The starting design was a 74-residue minibinder that lay against a small CPxCG-related zinc finger protein from Halobacteriales. Its structures, and all the outcomes described here, were predicted by computation, and none came from an assay.

Target sequence: MPDRDDPSEGDDGPRPGDRDANVIDRENLRAGVVTCPLCGRQLVDPMANAVVYGVVDDVTAENADAIECPVCDGVTFVVDE

Starting design: PRIKVIKKEGLSEEEIEKKMEEIIEELVERAKKHGVRNAKQIEAMFEYIKERIEKNQPKYVKIVERIKEKILNN

Predicted starting complex, target first:
């Protein structure tokens, strides 16, 4: 199965825009089992670094839009599939 | 230890939009530190952002598009 895009510029791991490289599954967030796909570190409290783009009453695993990694400072997007 | 969120408490629509821009601009700055550089990569990032806004808070979709265009203009 071909990759979507294959530039071989010595990039440093996952590339932005790569679906598998910068996203996390909401099911993993719900279970509290989140590994940062950018640096590989398991996050101790992923909800402590949650981002919601808009207005909510409370931040939950159901409404979190992204997670910021406290180790590498990267951003990963929470997806629902 | 930082949750980034907008609470509605007394905010005007303009204040909400400003806070959304601040949140999204910070996400872009972090992404740039991890190799997001060209317009294609920024577009892909904004597809994730826009998808969530369209589903949950559709009245802000135009603001998200405006933020994207601001950022793409450097």
């Amino acid at each position: 199965m071909p990759d979507r895009d294959d530039p071989s510029e010595g990039d440093d791991g996952p590339r932005p825009g790569d679906r598998d490289a910068n996203v996390i599954d909401r099911e993993n967030l719900r279970a509290g089992v989140v590994t940062c796909p950018l640096c590989g570190r398991q996050l101790v409290d992923p909800m402590a670094n949650a981002v919601v783009y808009g207005v909510v009453d409370d931040v939950t695993a159901e409404n979190a839009d992204a997670i910021e990694c406290p180790v590498c400072d990267g951003v990963t997007f929470v997806v629902d599939e | 230890p930082r949750i980034k969120v907008i609470k509605k408490e007394g905010l005007s629509e303009e204040e909400i939009e400003k806070k959304m821009e601040e949140i999204i601009e910070e996400l872009v700055e972090r992404a740039k530190k991890h190799g997001v550089r060209n317009a294609k990569q920024i577009e892909a990032m904004f597809e994730y952002i826009k998808e969530r806004i369209e589903k949950n808070q559709p009245k802000y979709v135009k603001i998200v598009e405006r933020i994207k265009e601001k950022i793409l203009n450097n």

The binder's extended N-terminal segment ran alongside a long target loop, with K4 and I6 forming backbone hydrogen bonds to the target's A50, V52 and V56. Two binder helices covered the neighbouring surface, where M20, L27, M45, Y48, I49 and I53 met a hydrophobic patch around the target's Y53, V75 and F77. At its edges, binder R30 formed salt bridges with target E68 and D73, and binder R52 with target D65 and D80. Every swap below was made in the binder.

The first candidate carried R2I, after which the binder was predicted to bind more loosely. R2, near the start of the extended segment, had only brushed the target's A48, N49, A50 and E68, and isoleucine kept just a faint contact with E68. Its neighbours also lost ground: I3 left target V59, and K4 lost its backbone bond to A50 and its packing against E68. The branched side chain may have disturbed how the segment lay.

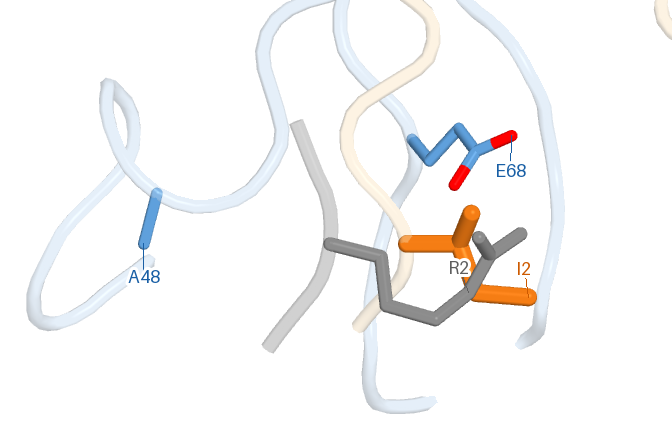
R2I beside target A48 and E68, with the old side chain in gray, the new one in orange and target residues in blue. Dashes in these pictures mark polar contacts in a single prediction; the text counts only contacts that most of the models share.

K7R, further along that segment, was computed to be neutral for binding. Lysine had rested against target D57 and hydrogen-bonded to its backbone. Arginine kept the bond without the packing, while binder V5 and A44 picked up contacts with target V56 and R19. One long, positive side chain apparently served as well as the other, and the swap was not kept.

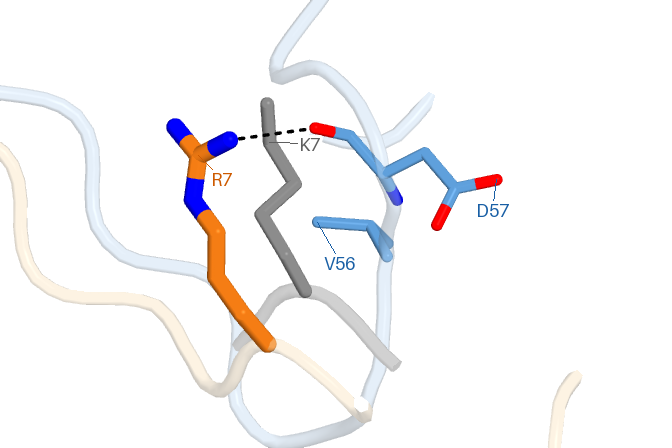
K7R with target V56 and D57.

With H34N in place, the binder appeared in the prediction to match the best design so far. H34, in the loop after the first helix, had bonded to the backbone of target C72 and lain against C72, D73 and G74. Asparagine gave up the bond and settled against L38 and G74, which suggested that this bond was dispensable.

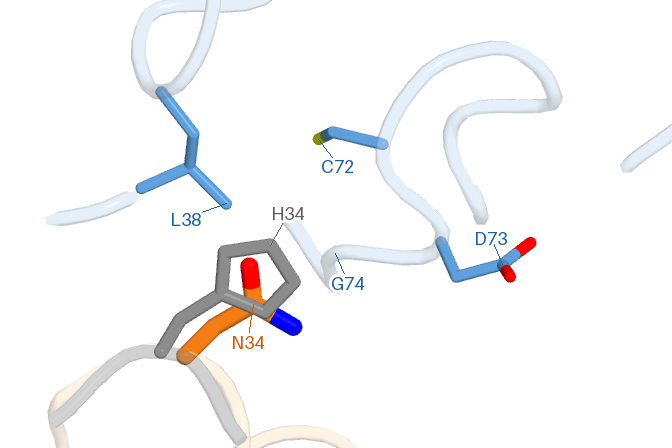
H34N with target L38, C72, D73 and G74.

The paired M20E and L27Q substitutions sharply reduced predicted affinity for the target. In the first helix, M20 had touched target Y53, and L27 had sat among V51, Y53 and V75. With both replaced, the binder could not be placed reliably. Polar groups are costly to bury against a hydrophobic surface, a plausible cause, although neither swap could be blamed alone.

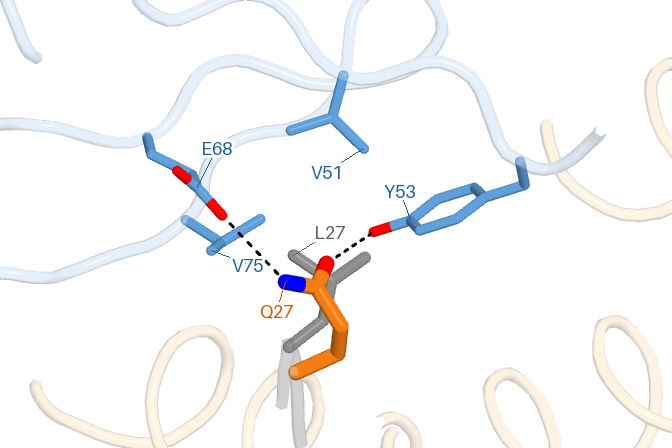
L27Q with target V51, Y53, E68 and V75.

After K8M and M45L, the binder was expected to bind far more loosely. K8 had leaned on target V55, and M45, in the second helix, on the ring of F77. The candidate had no dependable bound arrangement. Losing a charge at position 8 or a flexible, unbranched chain at position 45 might have mattered, but the pairing left this unresolved.

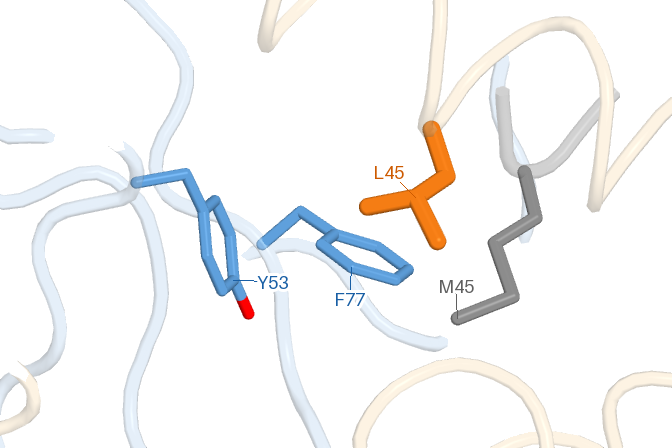
M45L with target Y53 and F77.

Q41M was neutral for predicted binding. Neither glutamine nor methionine at this second-helix position stayed in touch with the target, so the added hydrophobicity presumably had nothing to act on. The starting design remained the best so far.

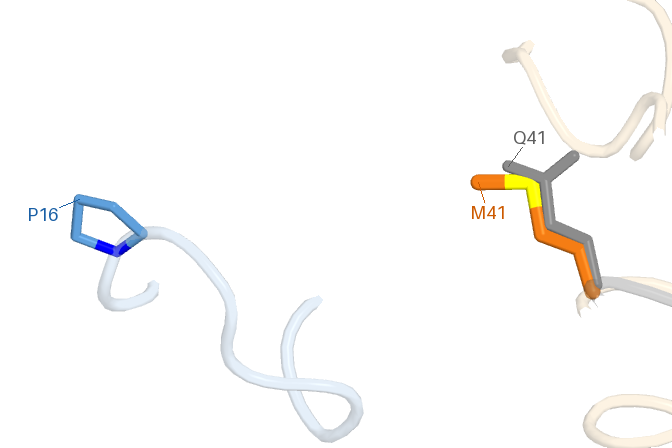
Q41M with target P16.

With V5M in place, the modelled binder outbound the best design so far. In the extended segment, valine had contacted target V52 and V59, whereas methionine lay against V56 and V59. Binder R52 also gained a hydrogen bond to the backbone of target N63. The longer, more pliable side chain probably fitted better among the loop's valines, and the swap was carried forward.

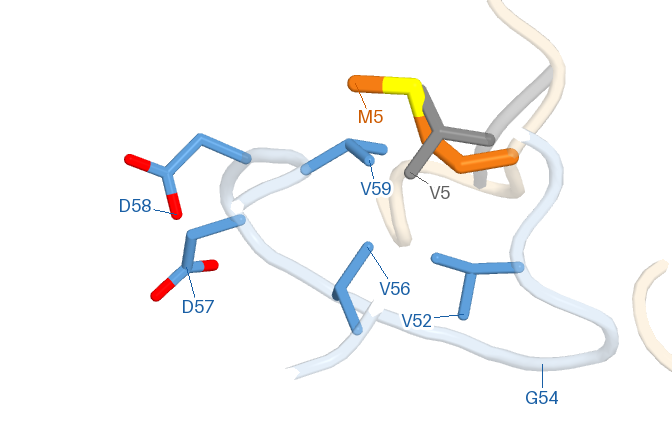
V5M with target V52, G54, V56, D57, D58 and V59.

The Q41S substitution, made on this new background, left computed affinity essentially unchanged. Serine, like the glutamine it replaced, formed no lasting contact with the target. Together with the methionine result, this suggested a position indifferent to both size and polarity.

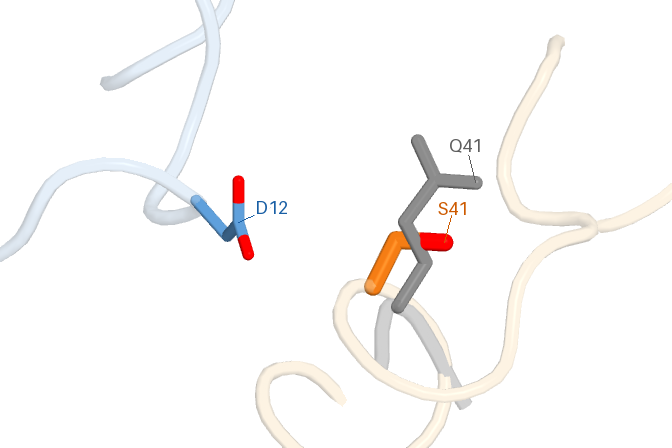
Q41S with target D12.

After M5V and M20L, the binder was predicted to bind much more loosely. Valine still reached target V56 and V59, and leucine still touched Y53. Elsewhere, R2 lost a salt bridge to target D73, I3 its backbone bond to A48, and I6 its contact with G54, while Y48 and Q57 gained contacts with V78 and V55. Undoing the earlier gain at position 5 probably explained part of the drop. Branching at position 20 may have added to it, but M20L was never tried alone.

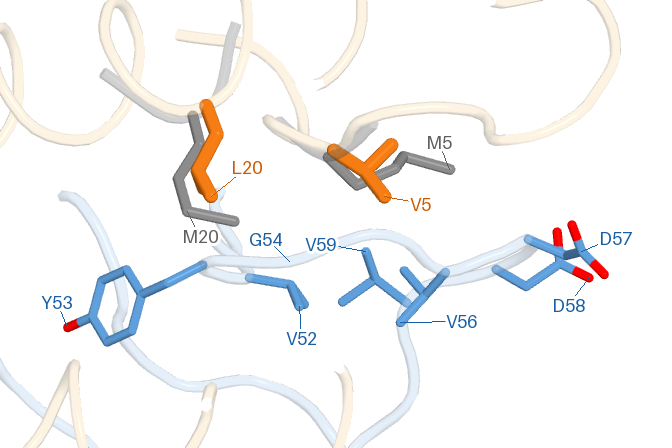
M5V and M20L with target V52, Y53, G54, V56, D57, D58 and V59.

I49Y was computed to be strongly unfavorable for binding. From the second helix, I49 had fitted against the target's aromatic Y53 and F77. With tyrosine there, no trustworthy complex emerged. The likeliest reading was that a bulky ring with a polar hydroxyl could not fit a space suited to a compact aliphatic side chain.

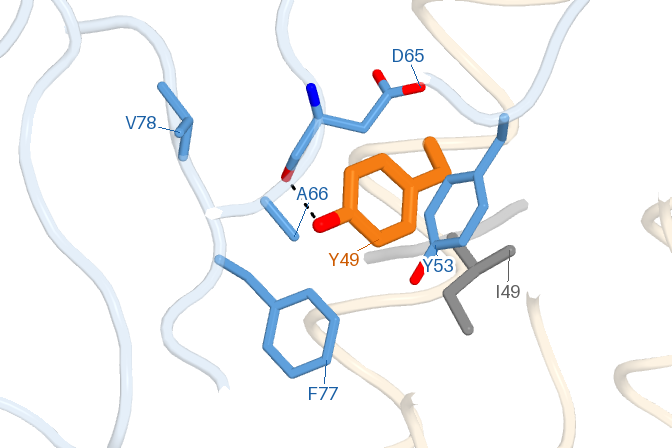
I49Y with target Y53, D65, A66, F77 and V78.

With A44G in place, the binder was expected to match the best design so far. This second-helix alanine had only grazed target D20, and glycine made no persistent contact. The salt bridge from binder R2 to target D73 also disappeared, so neither it nor the methyl group seemed essential. The swap was set aside.

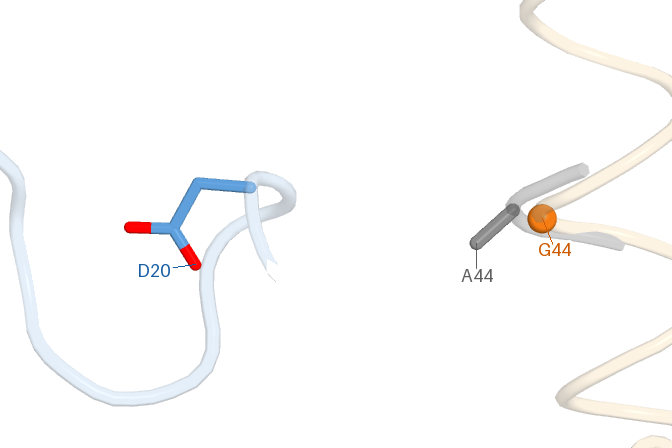
A44G with target D20.

The K7I substitution greatly reduced modelled affinity for the target. In the best design so far, K7 made only glancing contact with target V56 and D57, yet isoleucine left the binder's placement uncertain. Such slight contacts did not explain so large a loss. Since arginine had been tolerated, the position may have needed a flexible, positive side chain beside this acidic stretch of the target.

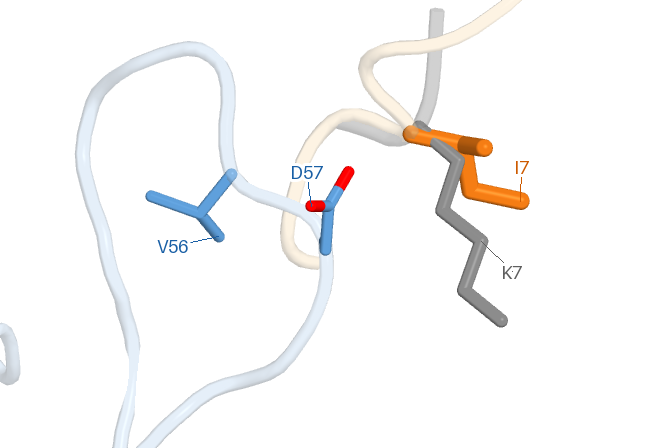
K7I with target V56 and D57.

After P1S and H34E, the binder was predicted to bind far less tightly. P1 had rested on target A48, and H34 against C72, D73 and G74, but the candidate settled into no convincing position. Unlike the tolerated asparagine, glutamate would bring a negative charge close to D73. That repulsion, the loss of proline, or both could have been responsible.

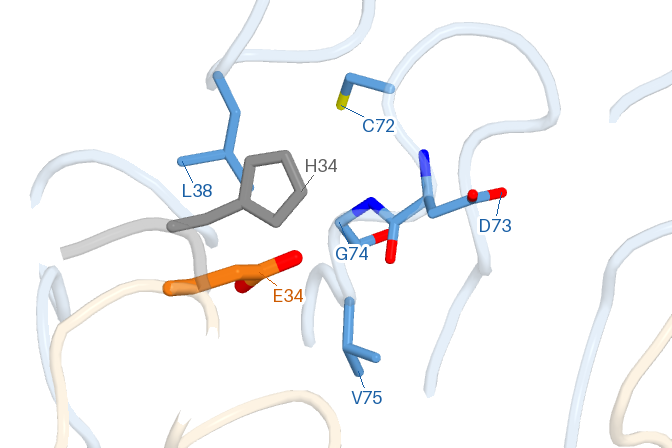
H34E with target L38, C72, D73, G74 and V75.

P1Y was highly unfavorable for computed binding. The N-terminal proline had sat against target A48, whereas the larger tyrosine found no stable partner. That small contact hardly accounted for the whole effect. Proline's rigid ring may also have helped position the segment, an inference consistent with the poor result of the candidate containing P1S.

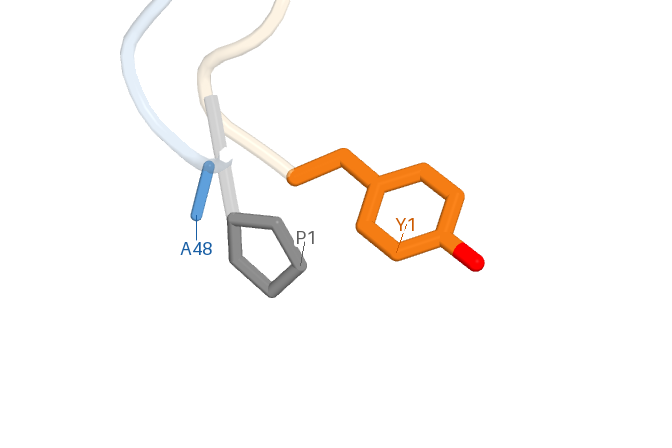
P1Y with target A48.

With K7R and N56R in place, the binder was predicted to outbind the best design so far. R7 hydrogen-bonded to the backbone of target D57, which lysine had been only skimming. At the end of the second helix, N56 had made no regular contact, but arginine reached the backbones of target Y53 and N63 and formed a salt bridge with D65. Binder I24 and Y48 gained contacts with target Y53 and D20, while the R2 salt bridge, the packing of H34 against C72 and the R52 bond to N63 were lost. Because K7R had been neutral earlier, N56R was the likelier source of the gain, though it was not tested alone. Both swaps were carried forward.

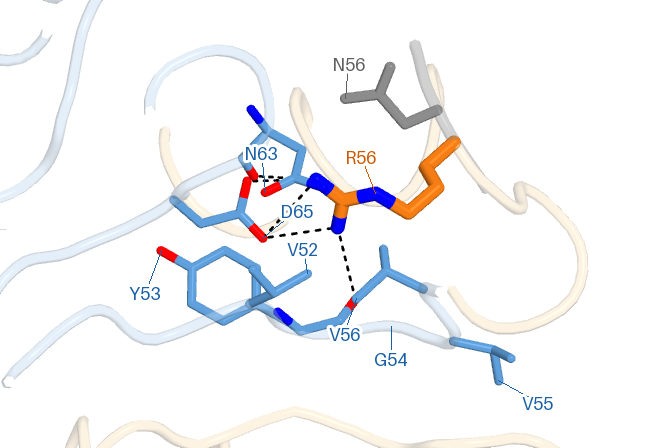
N56R with target V52, Y53, G54, V55, V56, N63 and D65.

The I6V and Q57N substitutions together lowered expected affinity substantially. Each shortened a side chain by one carbon. V6 kept its backbone bonds to target G54 and V56 but no longer packed against G54, and N57, just past the second helix, preserved the contacts with V55. Binder I16, L27 and R30 lost packing with target V55, A66 and D73, respectively, although K4, M5 and H34 gained contacts. The shorter pair may have loosened the fit around V55, but their separate effects were unknown.

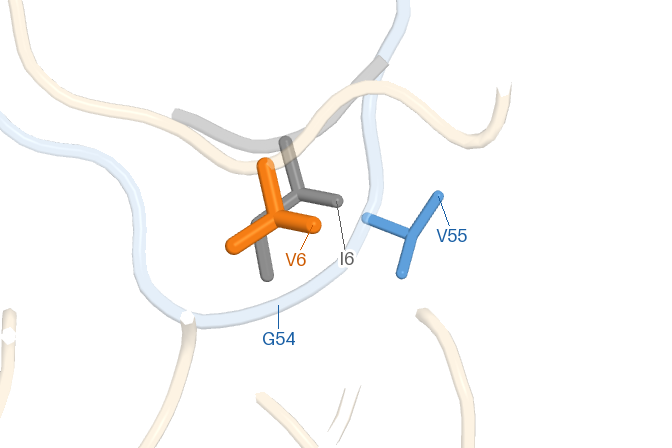
I6V with target G54 and V55.

After I3V and V36M, the modelled binder bound more loosely. V3 still touched target A48 and V59 but lacked the backbone bond that I3 had made to A48. In the loop between the helices, M36 lay against target N22, which valine had scarcely reached. The new peripheral contact may have failed to offset a weaker N-terminal attachment, though neither swap was isolated.

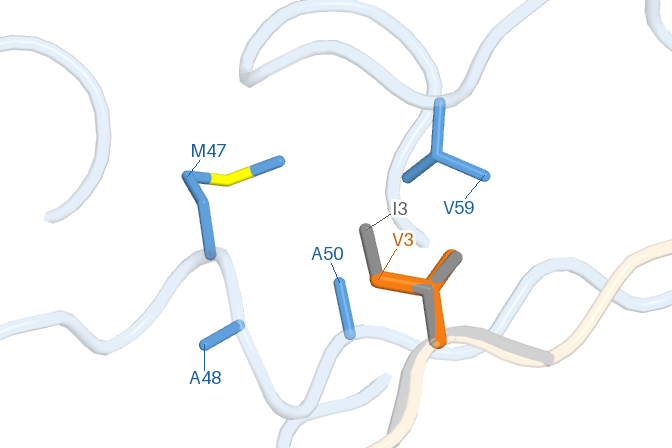
I3V with target M47, A48, A50 and V59.

The best design overall therefore carried V5M, K7R and N56R. It was predicted to bind far better than the starting design, with a confidently modelled interface.

Final design: PRIKMIRKEGLSEEEIEKKMEEIIEELVERAKKHGVRNAKQIEAMFEYIKERIEKRQPKYVKIVERIKEKILNN

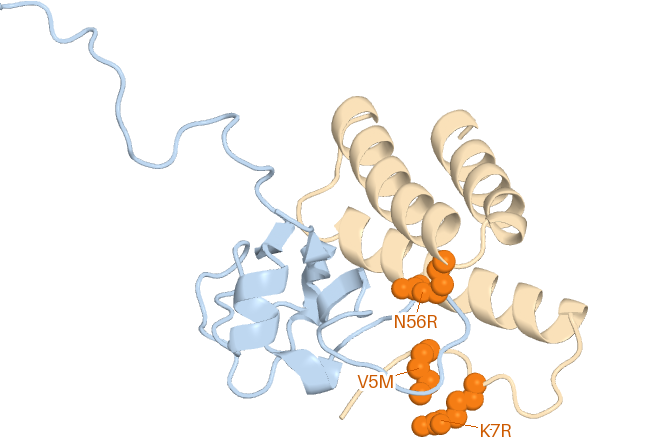
The whole final complex, with the target in pale blue, the binder in pale orange and the side chains that differ from the start as orange spheres.

Taken together, the predictions favored a binder whose extended segment paired backbone to backbone with the target loop from A48 to D57. They preferred proline at binder position 1, arginine at 2, methionine at 5 against target V56 and V59, and lysine or arginine at 7. Isoleucines at 3 and 6 also seemed worth keeping, though they were changed only in pairs of swaps. Over target Y53, V75 and F77, the favored surface was hydrophobic and closely fitted, formed by binder M20, I24, L27, M45, Y48, I49 and I53. Around it, binder R30, R52 and R56 met the target's acidic E68, D73, D65 and D80, with R56 also bonding to the loop backbone. Positions 41 and 44 tolerated the changes tried, and 34 accepted asparagine. The predictions argued against tyrosine at 1 or 49 and isoleucine at 2 or 7 and, less certainly, against polar residues at 20 and 27, a negative charge at 34, and shorter side chains around the target's V55.